Editing a nanobody against a streptococcal DUF1934 protein

The surface covered by this nanobody (a VHH) was a stretch of strands and adjoining loops on a DUF1934 domain-containing protein from Streptococcus, with hydrophobic side chains lying among charged ones. All structures and binding outcomes here came from computation, and none was measured.

Target sequence: MDIHLRNEIDLDGQIEVVDQQFQVEVKEKDGNLYLIYSNDEAEKVVIKCDEEELVMTRFSTPKSIMRFISGKEAIVTIPTPLGIQHFVTDTKRYQLNRSDQSVQLQYELKGLENQQLFASYDLEISWK

Starting nanobody: EVQLVESGGGLVQAGGSLRLSCVASGITKGFKIAAWYRQPPGNERDWVATIYSDKKFYADSVKGRFTVSRDNAKNTLYLQMNSLEPEDTATYYCWDGIRFIWGQGTLVTVSS

Predicted starting complex, target first:
């Protein structure tokens, strides 16, 4: 079974595409779907999701956590040893389709304190 | 598709210098948030340097010896490494914080 991640990134009006595919293990527990794969750097990635939110954890050293809450902002944990501003995901649309085995995410990456927009994203995740 | 490719690694004697490059293909706006990491043999991947907008940040172990820079007309991130020491031996990785992608790494070996 493969996971496909296609992210269309809007950078100041220009679209860039990041398109990735990996072998995935799919588990379900207590209404949460778990998608488990290794990226090209052999780092474990765990996607935990339900109908309201998706949490992507990359088990790099140090680990990173991206959270997407339907219709809400969430703080992104990107570990740097610097006192840089925290990033925020502002999730505009989130849809988990269990029968189609897909997630559609539309979100913005912003600075927490100044609300500076870094980019807008249209991420499609599918597993089949 | 967007990809990052590091180059410039190799074998160098202690006290020497090396310049690493990370070329991004498939991007249009260059690097906004980008970093270098390194993984010494048998160890964890450690942060080395970050470029964030127009600011530069360094790990204490490399401050004063390494310089991160970019040329967005060439979609390239650089790491200038001077006064290299055997403990700088590692695979060096480029990371892009907007696109959340890594390069494949370039090996640097510093001999005594």
């Amino acid at each position: 079974m493969d996971i496909h991640l296609r992210n269309e990134i809007d950078l100041d009006g220009q679209i860039e595409v990041v398109d990735q595919q990996f072998q995935v293990e799919v588990k379900e527990k207590d209404g949460n779907l778990y998608l488990i794969y290794s990226n090209d750097e052999a780092e474990k990635v765990v996607i935990k999701c339900d109908e309201e939110e998706l949490v992507m954890t990359r088990f790099s050293t140090p680990k990173s956590i991206m959270r997407f809450i339907s219709g809400k902002e969430a703080i992104v944990t990107i570990p740097t040893p610097l006192g840089i501003q925290h990033f925020v995901t502002d999730t505009k649309r989130y849809q988990l389709n269990r029968s189609d085995q897909s997630v559609q995410l539309q979100y913005e990456l912003k600075g927490l304190e100044n609300q500076q927009l870094f980019a807008s994203y249209d991420l499609e995740i599918s597993w089949k | 598709e967007v990809q990052l490719v590091e180059s410039g690694g190799g074998l160098v004697q202690a006290g020497g210098s090396l310049r690493l490059s990370c070329v991004a293909s498939g991007i249009t706006k260059g690097f906004k948030i980008a970093a270098w990491y390194r993984q010494p043999p048998g160890n964890e991947r450690d942060w080395v340097a970050t470029i964030y907008s127009d600011k530069k940040f360094y790990a204490d172990s490399v401050k004063g010896r390494f310089t991160v820079s970019r040329d967005n007309a060439k979609n390239t991130l650089y790491l200038q490494m001077n006064s290299l020491e055997p403990e700088d031996t590692a695979t060096y990785y480029c990371w892009d914080g907007i696109r959340f992608i890594w390069g494949q790494g370039t090996l640097v070996t510093v001999s005594s």

Numbering runs sequentially along each chain and follows no antibody scheme. Edits were always to the binder, and each design was compared with its parent, the best design up to that point.

Design 1. K29R, K32V and A34V were examined together in CDR1, and predicted binding was about the same. The binder's K32 had made a salt bridge with target D12 and a hydrogen bond to the backbone of target F118. Valine could do neither and simply packed on F118, while R29 formed its own salt bridge with D12, possibly compensating. Position 34 had no steady contact either way. The edits were dropped.

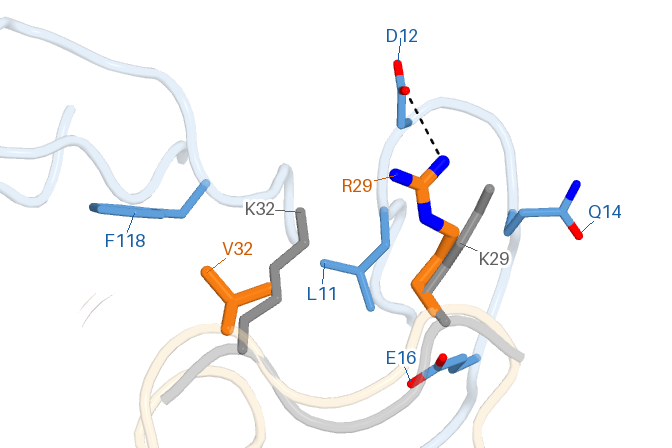
K29R and K32V near target L11, D12, Q14, E16 and F118, with old side chains in gray, new ones in orange and target residues in blue. The close-ups each come from a single predicted structure, whose polar contacts are dashed; the description keeps to bonds found in a majority of the models.

Design 2. The expected effect of F57Y, in CDR2, on affinity was negligible. The ring traded packing on target L82 for packing on the more polar Q85, and the binder's Y52 lost its hydrogen bond to Q85. The added hydroxyl brought no evident benefit, so the parent stayed.

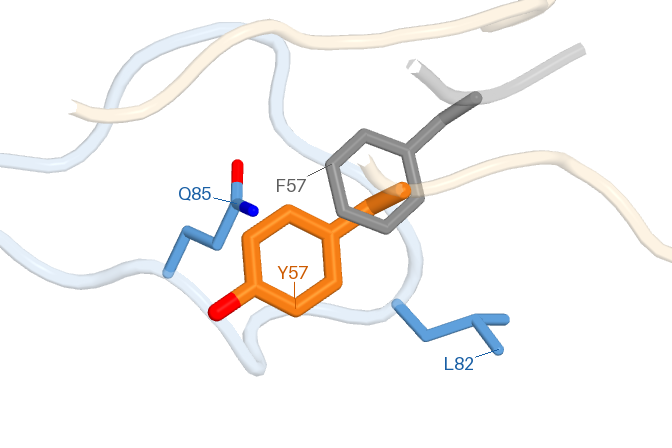
F57Y with target L82 and Q85.

Design 3. For I98V, in CDR3, the computed outcome was a gain over the parent. Isoleucine had packed on target L11 and F118. Valine gave up both contacts but kept the backbone hydrogen bond to target Y121. Meanwhile the binder's K32 came to pack on L11, Y52 moved from target Q85 to F87, and S53 bonded to target Q116. Removing one methyl group may have let the neighbouring loops settle better. This became the parent.

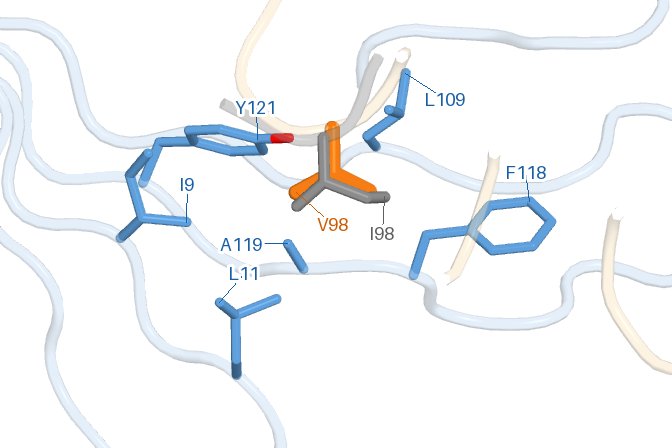
I98V among target I9, L11, L109, F118, A119 and Y121.

Design 4. Next came K32R in CDR1, with a predicted gain of affinity. Arginine made the same contacts as lysine had in the parent: packing on target L11 and F118, the salt bridge with D12 and the hydrogen bond to the F118 backbone. The contacts alone did not explain the gain, though a flat guanidinium group with several hydrogen bond donors may serve these partners better. R32 was carried forward.

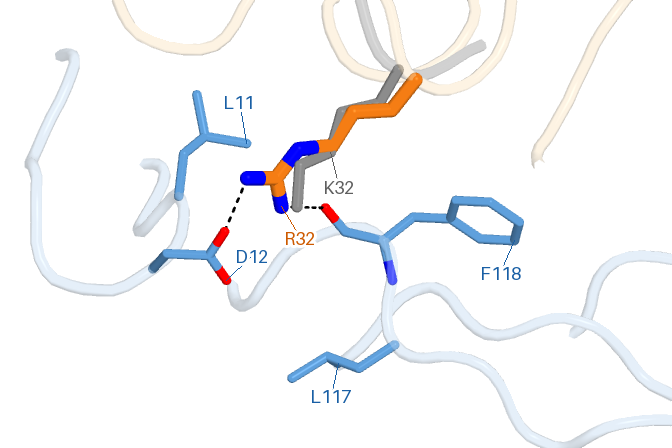
K32R with target L11, D12, L117 and F118.

Design 5. With S53R and F57D in CDR2 and G97Q in CDR3, modelled recognition of the target deteriorated sharply. R53 replaced serine's hydrogen bond to target Q116 with packing on Q116 and F118 and a bond to the L117 backbone. D57 only grazed target I84, where phenylalanine had packed. Q97 settled against target I78, and the binder's W95 lost that contact. No single edit could be blamed, and none was kept.

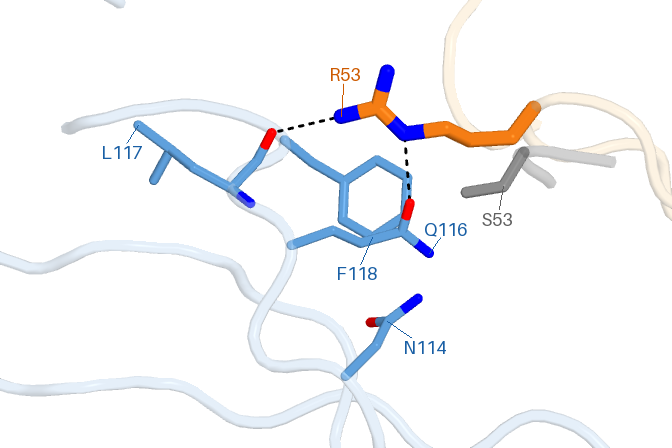
S53R beside target N114, Q116, L117 and F118.

Design 6. Relative to the parent, R32Y greatly lowered predicted affinity. The variant could not be placed on the target with confidence, so its contacts were unknown. Tyrosine has no positive charge to pair with target D12, and its rigid ring probably could not reproduce arginine's combination of packing and bonding around F118. Arginine stayed.

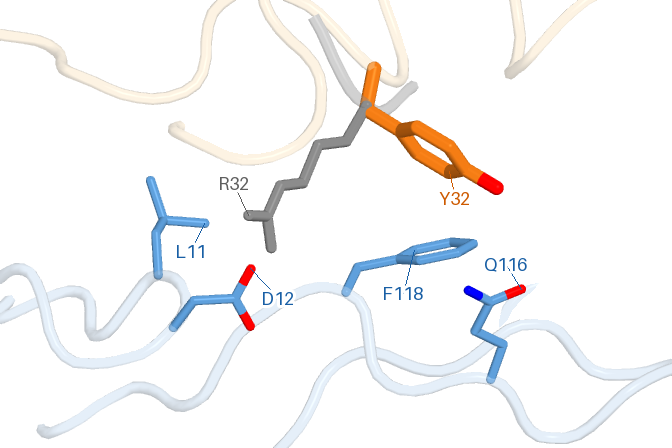
R32Y with target L11, D12, Q116 and F118.

Design 7. Here S53R and F57D were combined with F100G in CDR3, and computed binding was diminished. R53 again reached target Q116, L117 and F118, while D57 had no steady partner. G100 lost the ring's packing on target R58 and M66 but made a backbone hydrogen bond to R58. The loss was smaller than in design 5, although the shared CDR2 edits could not be separated. The parent was retained.

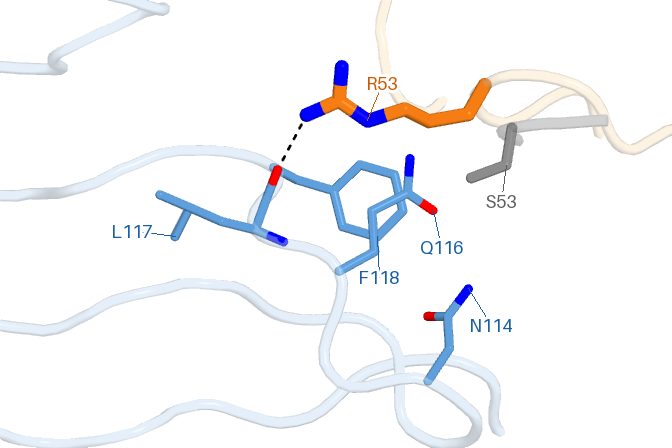
S53R and target N114, Q116, L117 and F118.

Design 8. The predicted effect of R99D, in CDR3, was strongly detrimental. The binder's R99 had formed a salt bridge with target E16, and the variant gave no reliable bound structure. Reversing the charge would remove that pairing and put two acids near each other, a likely reason for the loss. The edit was discarded.

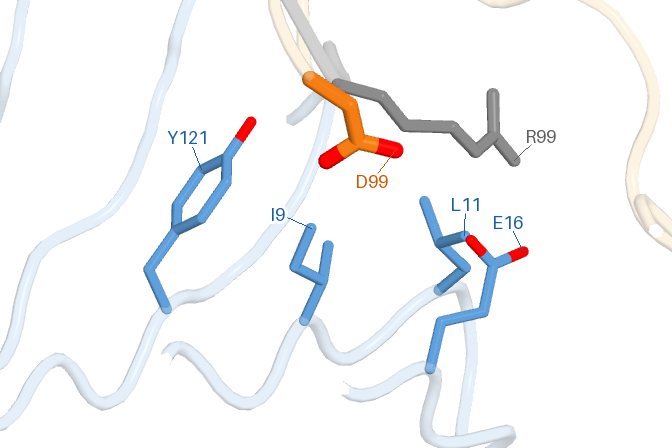
R99D, laid onto the earlier design's pose, with target I9, L11, E16 and Y121.

Design 9. Against the parent, F57T came out as a wash in predicted binding. Phenylalanine had packed on target I84, whereas the shorter threonine found no lasting contact. That suggested the ring contributed little in this pose. The parent was unchanged.

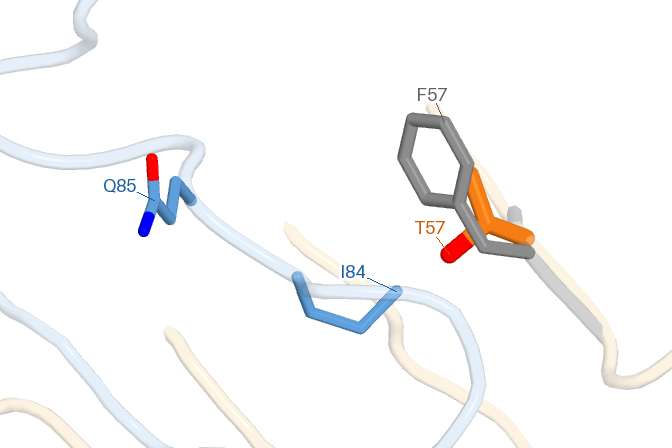
F57T near target I84 and Q85.

Design 10. V98L brought a large predicted loss of affinity. Leucine kept the backbone bond to target Y121 and added packing on F118, but the binder's R32 lost its packing on both L11 and F118. As design 3 had suggested, a larger side chain at 98 seemed to compete with residue 32 for the same patch. Valine stayed.

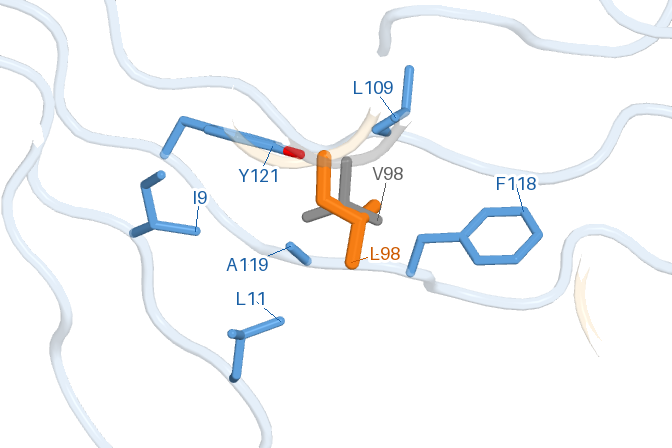
V98L among target I9, L11, L109, F118, A119 and Y121.

Design 11. When G97Q and F100G were made together in CDR3, modelled recognition improved. G100 gave up the ring's packing on target R58 and M66, and Q97 lay lightly against those two and I78. The pose shifted and the framework found new contacts: Y37 packed on target S60, E44 bonded to T61 and R45 bonded to the D40 backbone, although R32 stopped packing on F118. Each edit had appeared in a losing design, but always alongside S53R and F57D. Removing the ring may have made room for glutamine and for the shift. Both edits were carried forward.

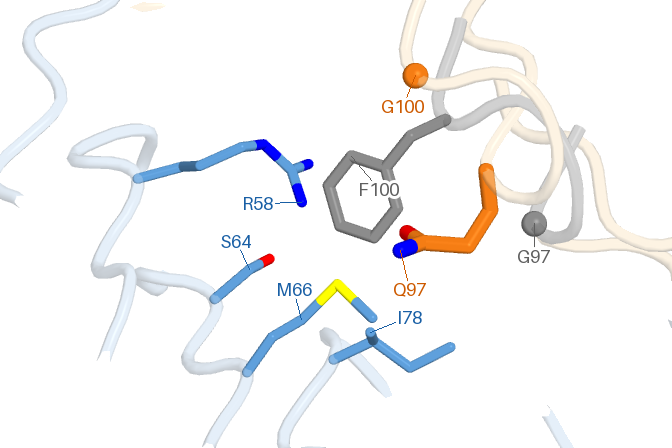
G97Q and F100G with target R58, S64, M66 and I78.

Design 12. Compared with the new parent, K29R, I33F and F57Y cut predicted affinity severely. R29 added backbone contacts at target L11, D12 and E16, and F33 reached target I78 as well as F87 and F118. Y57 left target P81 and H86 for Q85, and the binder's Y52 also lost its hold on H86. Extra bulk at 33 or the loss of H86 could have been responsible, but neither was isolated. All three were dropped.

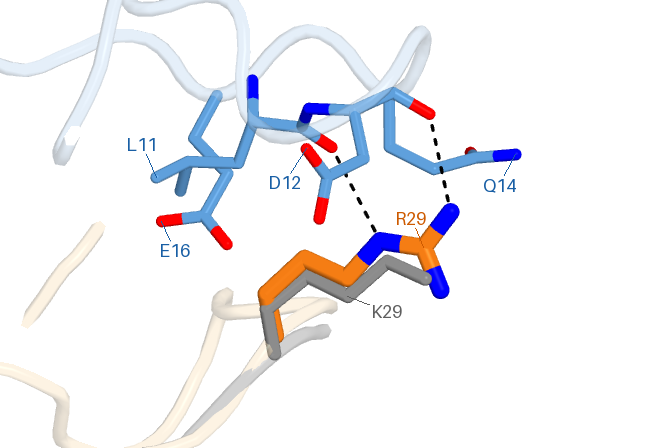
K29R beside target L11, D12, Q14 and E16.

Design 13. T50S in CDR2 and G100F in CDR3 were examined as a pair, and computed binding was weakened. Residue 50 only brushed target P79 before and after. The restored ring packed on target R58 and M66 again, while the binder's R45 lost its bond to the D40 backbone. This fitted the idea that F100 and Q97 wanted the same space, though T50S may have contributed. The parent stood.

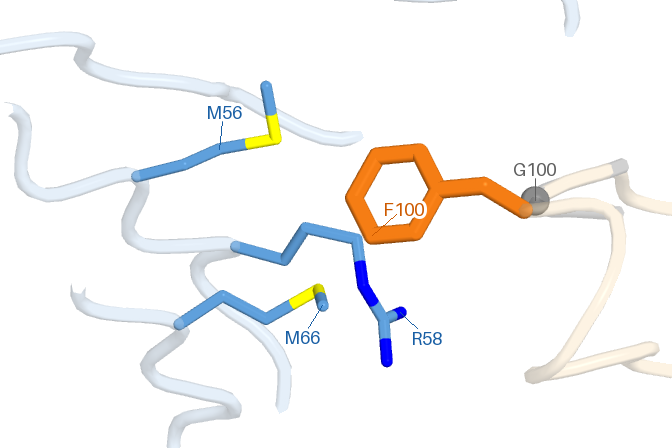
G100F with target M56, R58 and M66.

Design 14. The expected effect of I33V, in CDR1, was very detrimental. Valine still packed on target F87 and F118, but elsewhere the binder's Y37 left target S60, and hydrogen bonds from R45 to D40 and Y52 to H86 disappeared. New contacts with target E41 and E113 did not make up the difference. Isoleucine's extra carbon probably filled the space by the two rings better and helped seat the binder. It was retained.

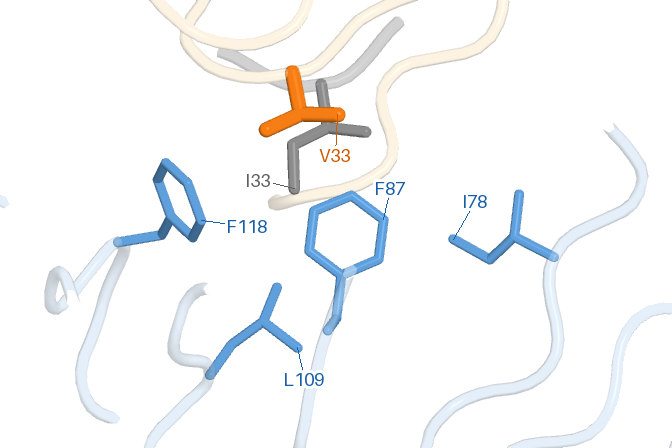
I33V among target I78, F87, L109 and F118.

Design 15. For F57G, the computed outcome was roughly a tie with the parent. Packing on target P81 and H86 dwindled to a slight touch on P81. The binder's W47 lost target T80 and P81, while T50 picked up T80 and the P79 backbone. Once again the ring at 57 looked dispensable, but the edit was not adopted.

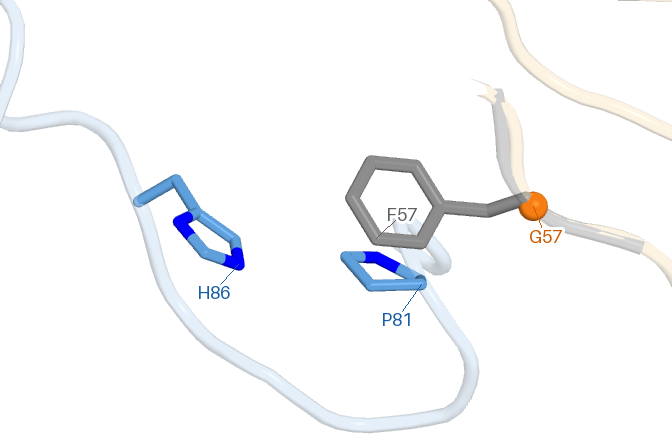
F57G with target P81 and H86.

Design 16. T28S in CDR1, with Y52F and F57D in CDR2, gave a predicted gain of affinity. S28 packed on target Q14 and made a backbone bond to E16, both of which threonine had hardly reached. F52 kept the packing on target H86 and F87 but lost tyrosine's hydrogen bond to H86. D57 now bonded to H86 and packed on P81, so the histidine had effectively changed partners. The binder's R32 also regained F118, and Y37 bonded to target R58. The credit belonged to the set, which became the parent.

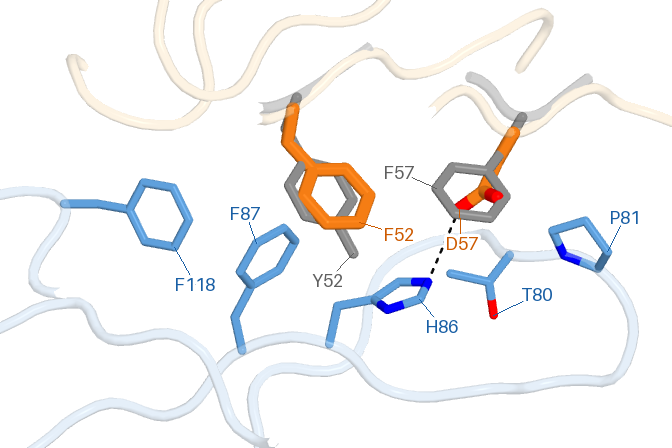
Y52F and F57D with target T80, P81, H86, F87 and F118.

Design 17. On making V98I, modelled recognition deteriorated. Isoleucine kept the backbone bond to target Y121 and packed on F118 and A119, but the binder's R32 lost its packing on F118. As with leucine, added contact at 98 seemed to come at the expense of residue 32. Valine remained.

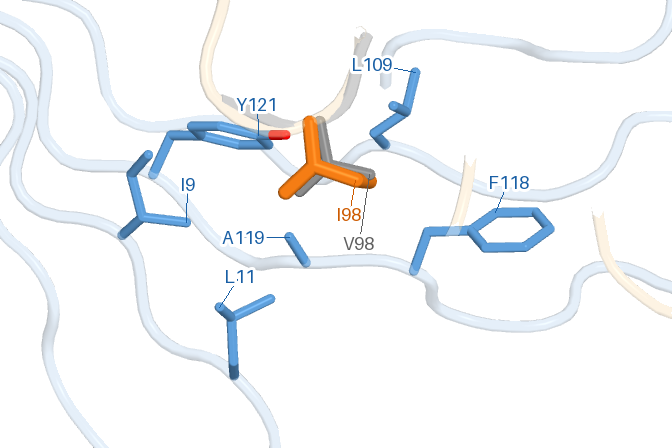
V98I among target I9, L11, L109, F118, A119 and Y121.

Design 18. With the parent as baseline, D57S lowered predicted affinity by a wide margin. Serine held neither target P81 nor H86. The pose shifted, and the binder's K29, R32 and Y37 lost contacts with target Q14, F118 and R58 respectively. Position 57 had tolerated small residues while Y52 was present, so aspartate may have mattered here because F52 could not hydrogen bond to H86. D57 was kept.

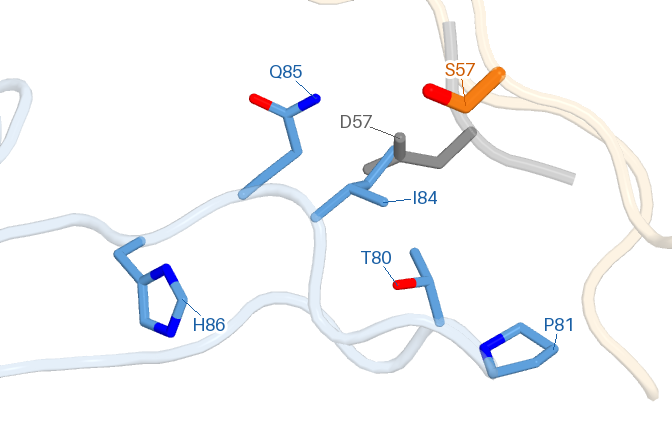
D57S with target T80, P81, I84, Q85 and H86.

The best overall was design 16, carrying T28S, K32R, Y52F, F57D, G97Q, V98 in place of the original isoleucine, and F100G. It was predicted to bind far better than the start, with a confidently modelled interface.

Final nanobody: EVQLVESGGGLVQAGGSLRLSCVASGISKGFRIAAWYRQPPGNERDWVATIFSDKKDYADSVKGRFTVSRDNAKNTLYLQMNSLEPEDTATYYCWDQVRGIWGQGTLVTVSS

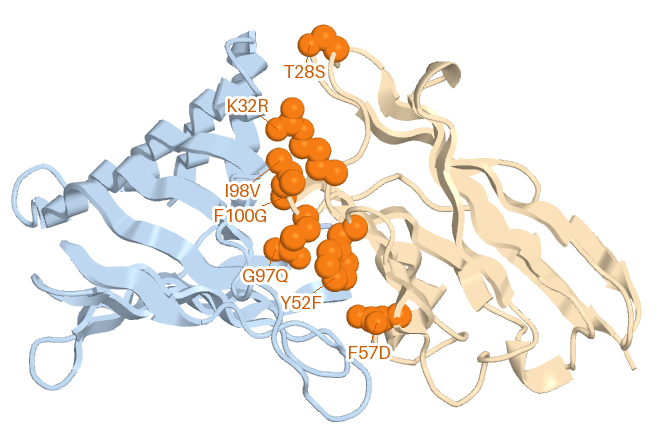
The final complex, with the target in pale blue, the binder in pale orange and side chains that differ from the start as orange spheres.

For this target, the predictions favored arginines at binder positions 32 and 99, facing target D12 and E16, and isoleucine at 33 against target F87, L109 and F118. At 98 they favored valine, which bonded through its backbone to target Y121 and apparently left room for R32. Target H86 was best served by F52 packing and D57 hydrogen bonding, introduced together with S28. Q97 and G100 were favored as a pair, in a pose where framework residues 37, 44, 45 and 47 covered target R58, S60, T61 and P79 to P81. The edits to avoid were tyrosine at 32, an acid at 99, valine at 33, leucine or isoleucine at 98, and serine at 57 once F52 was in place. R53 and F33 appeared only in losing combinations and remained suspect.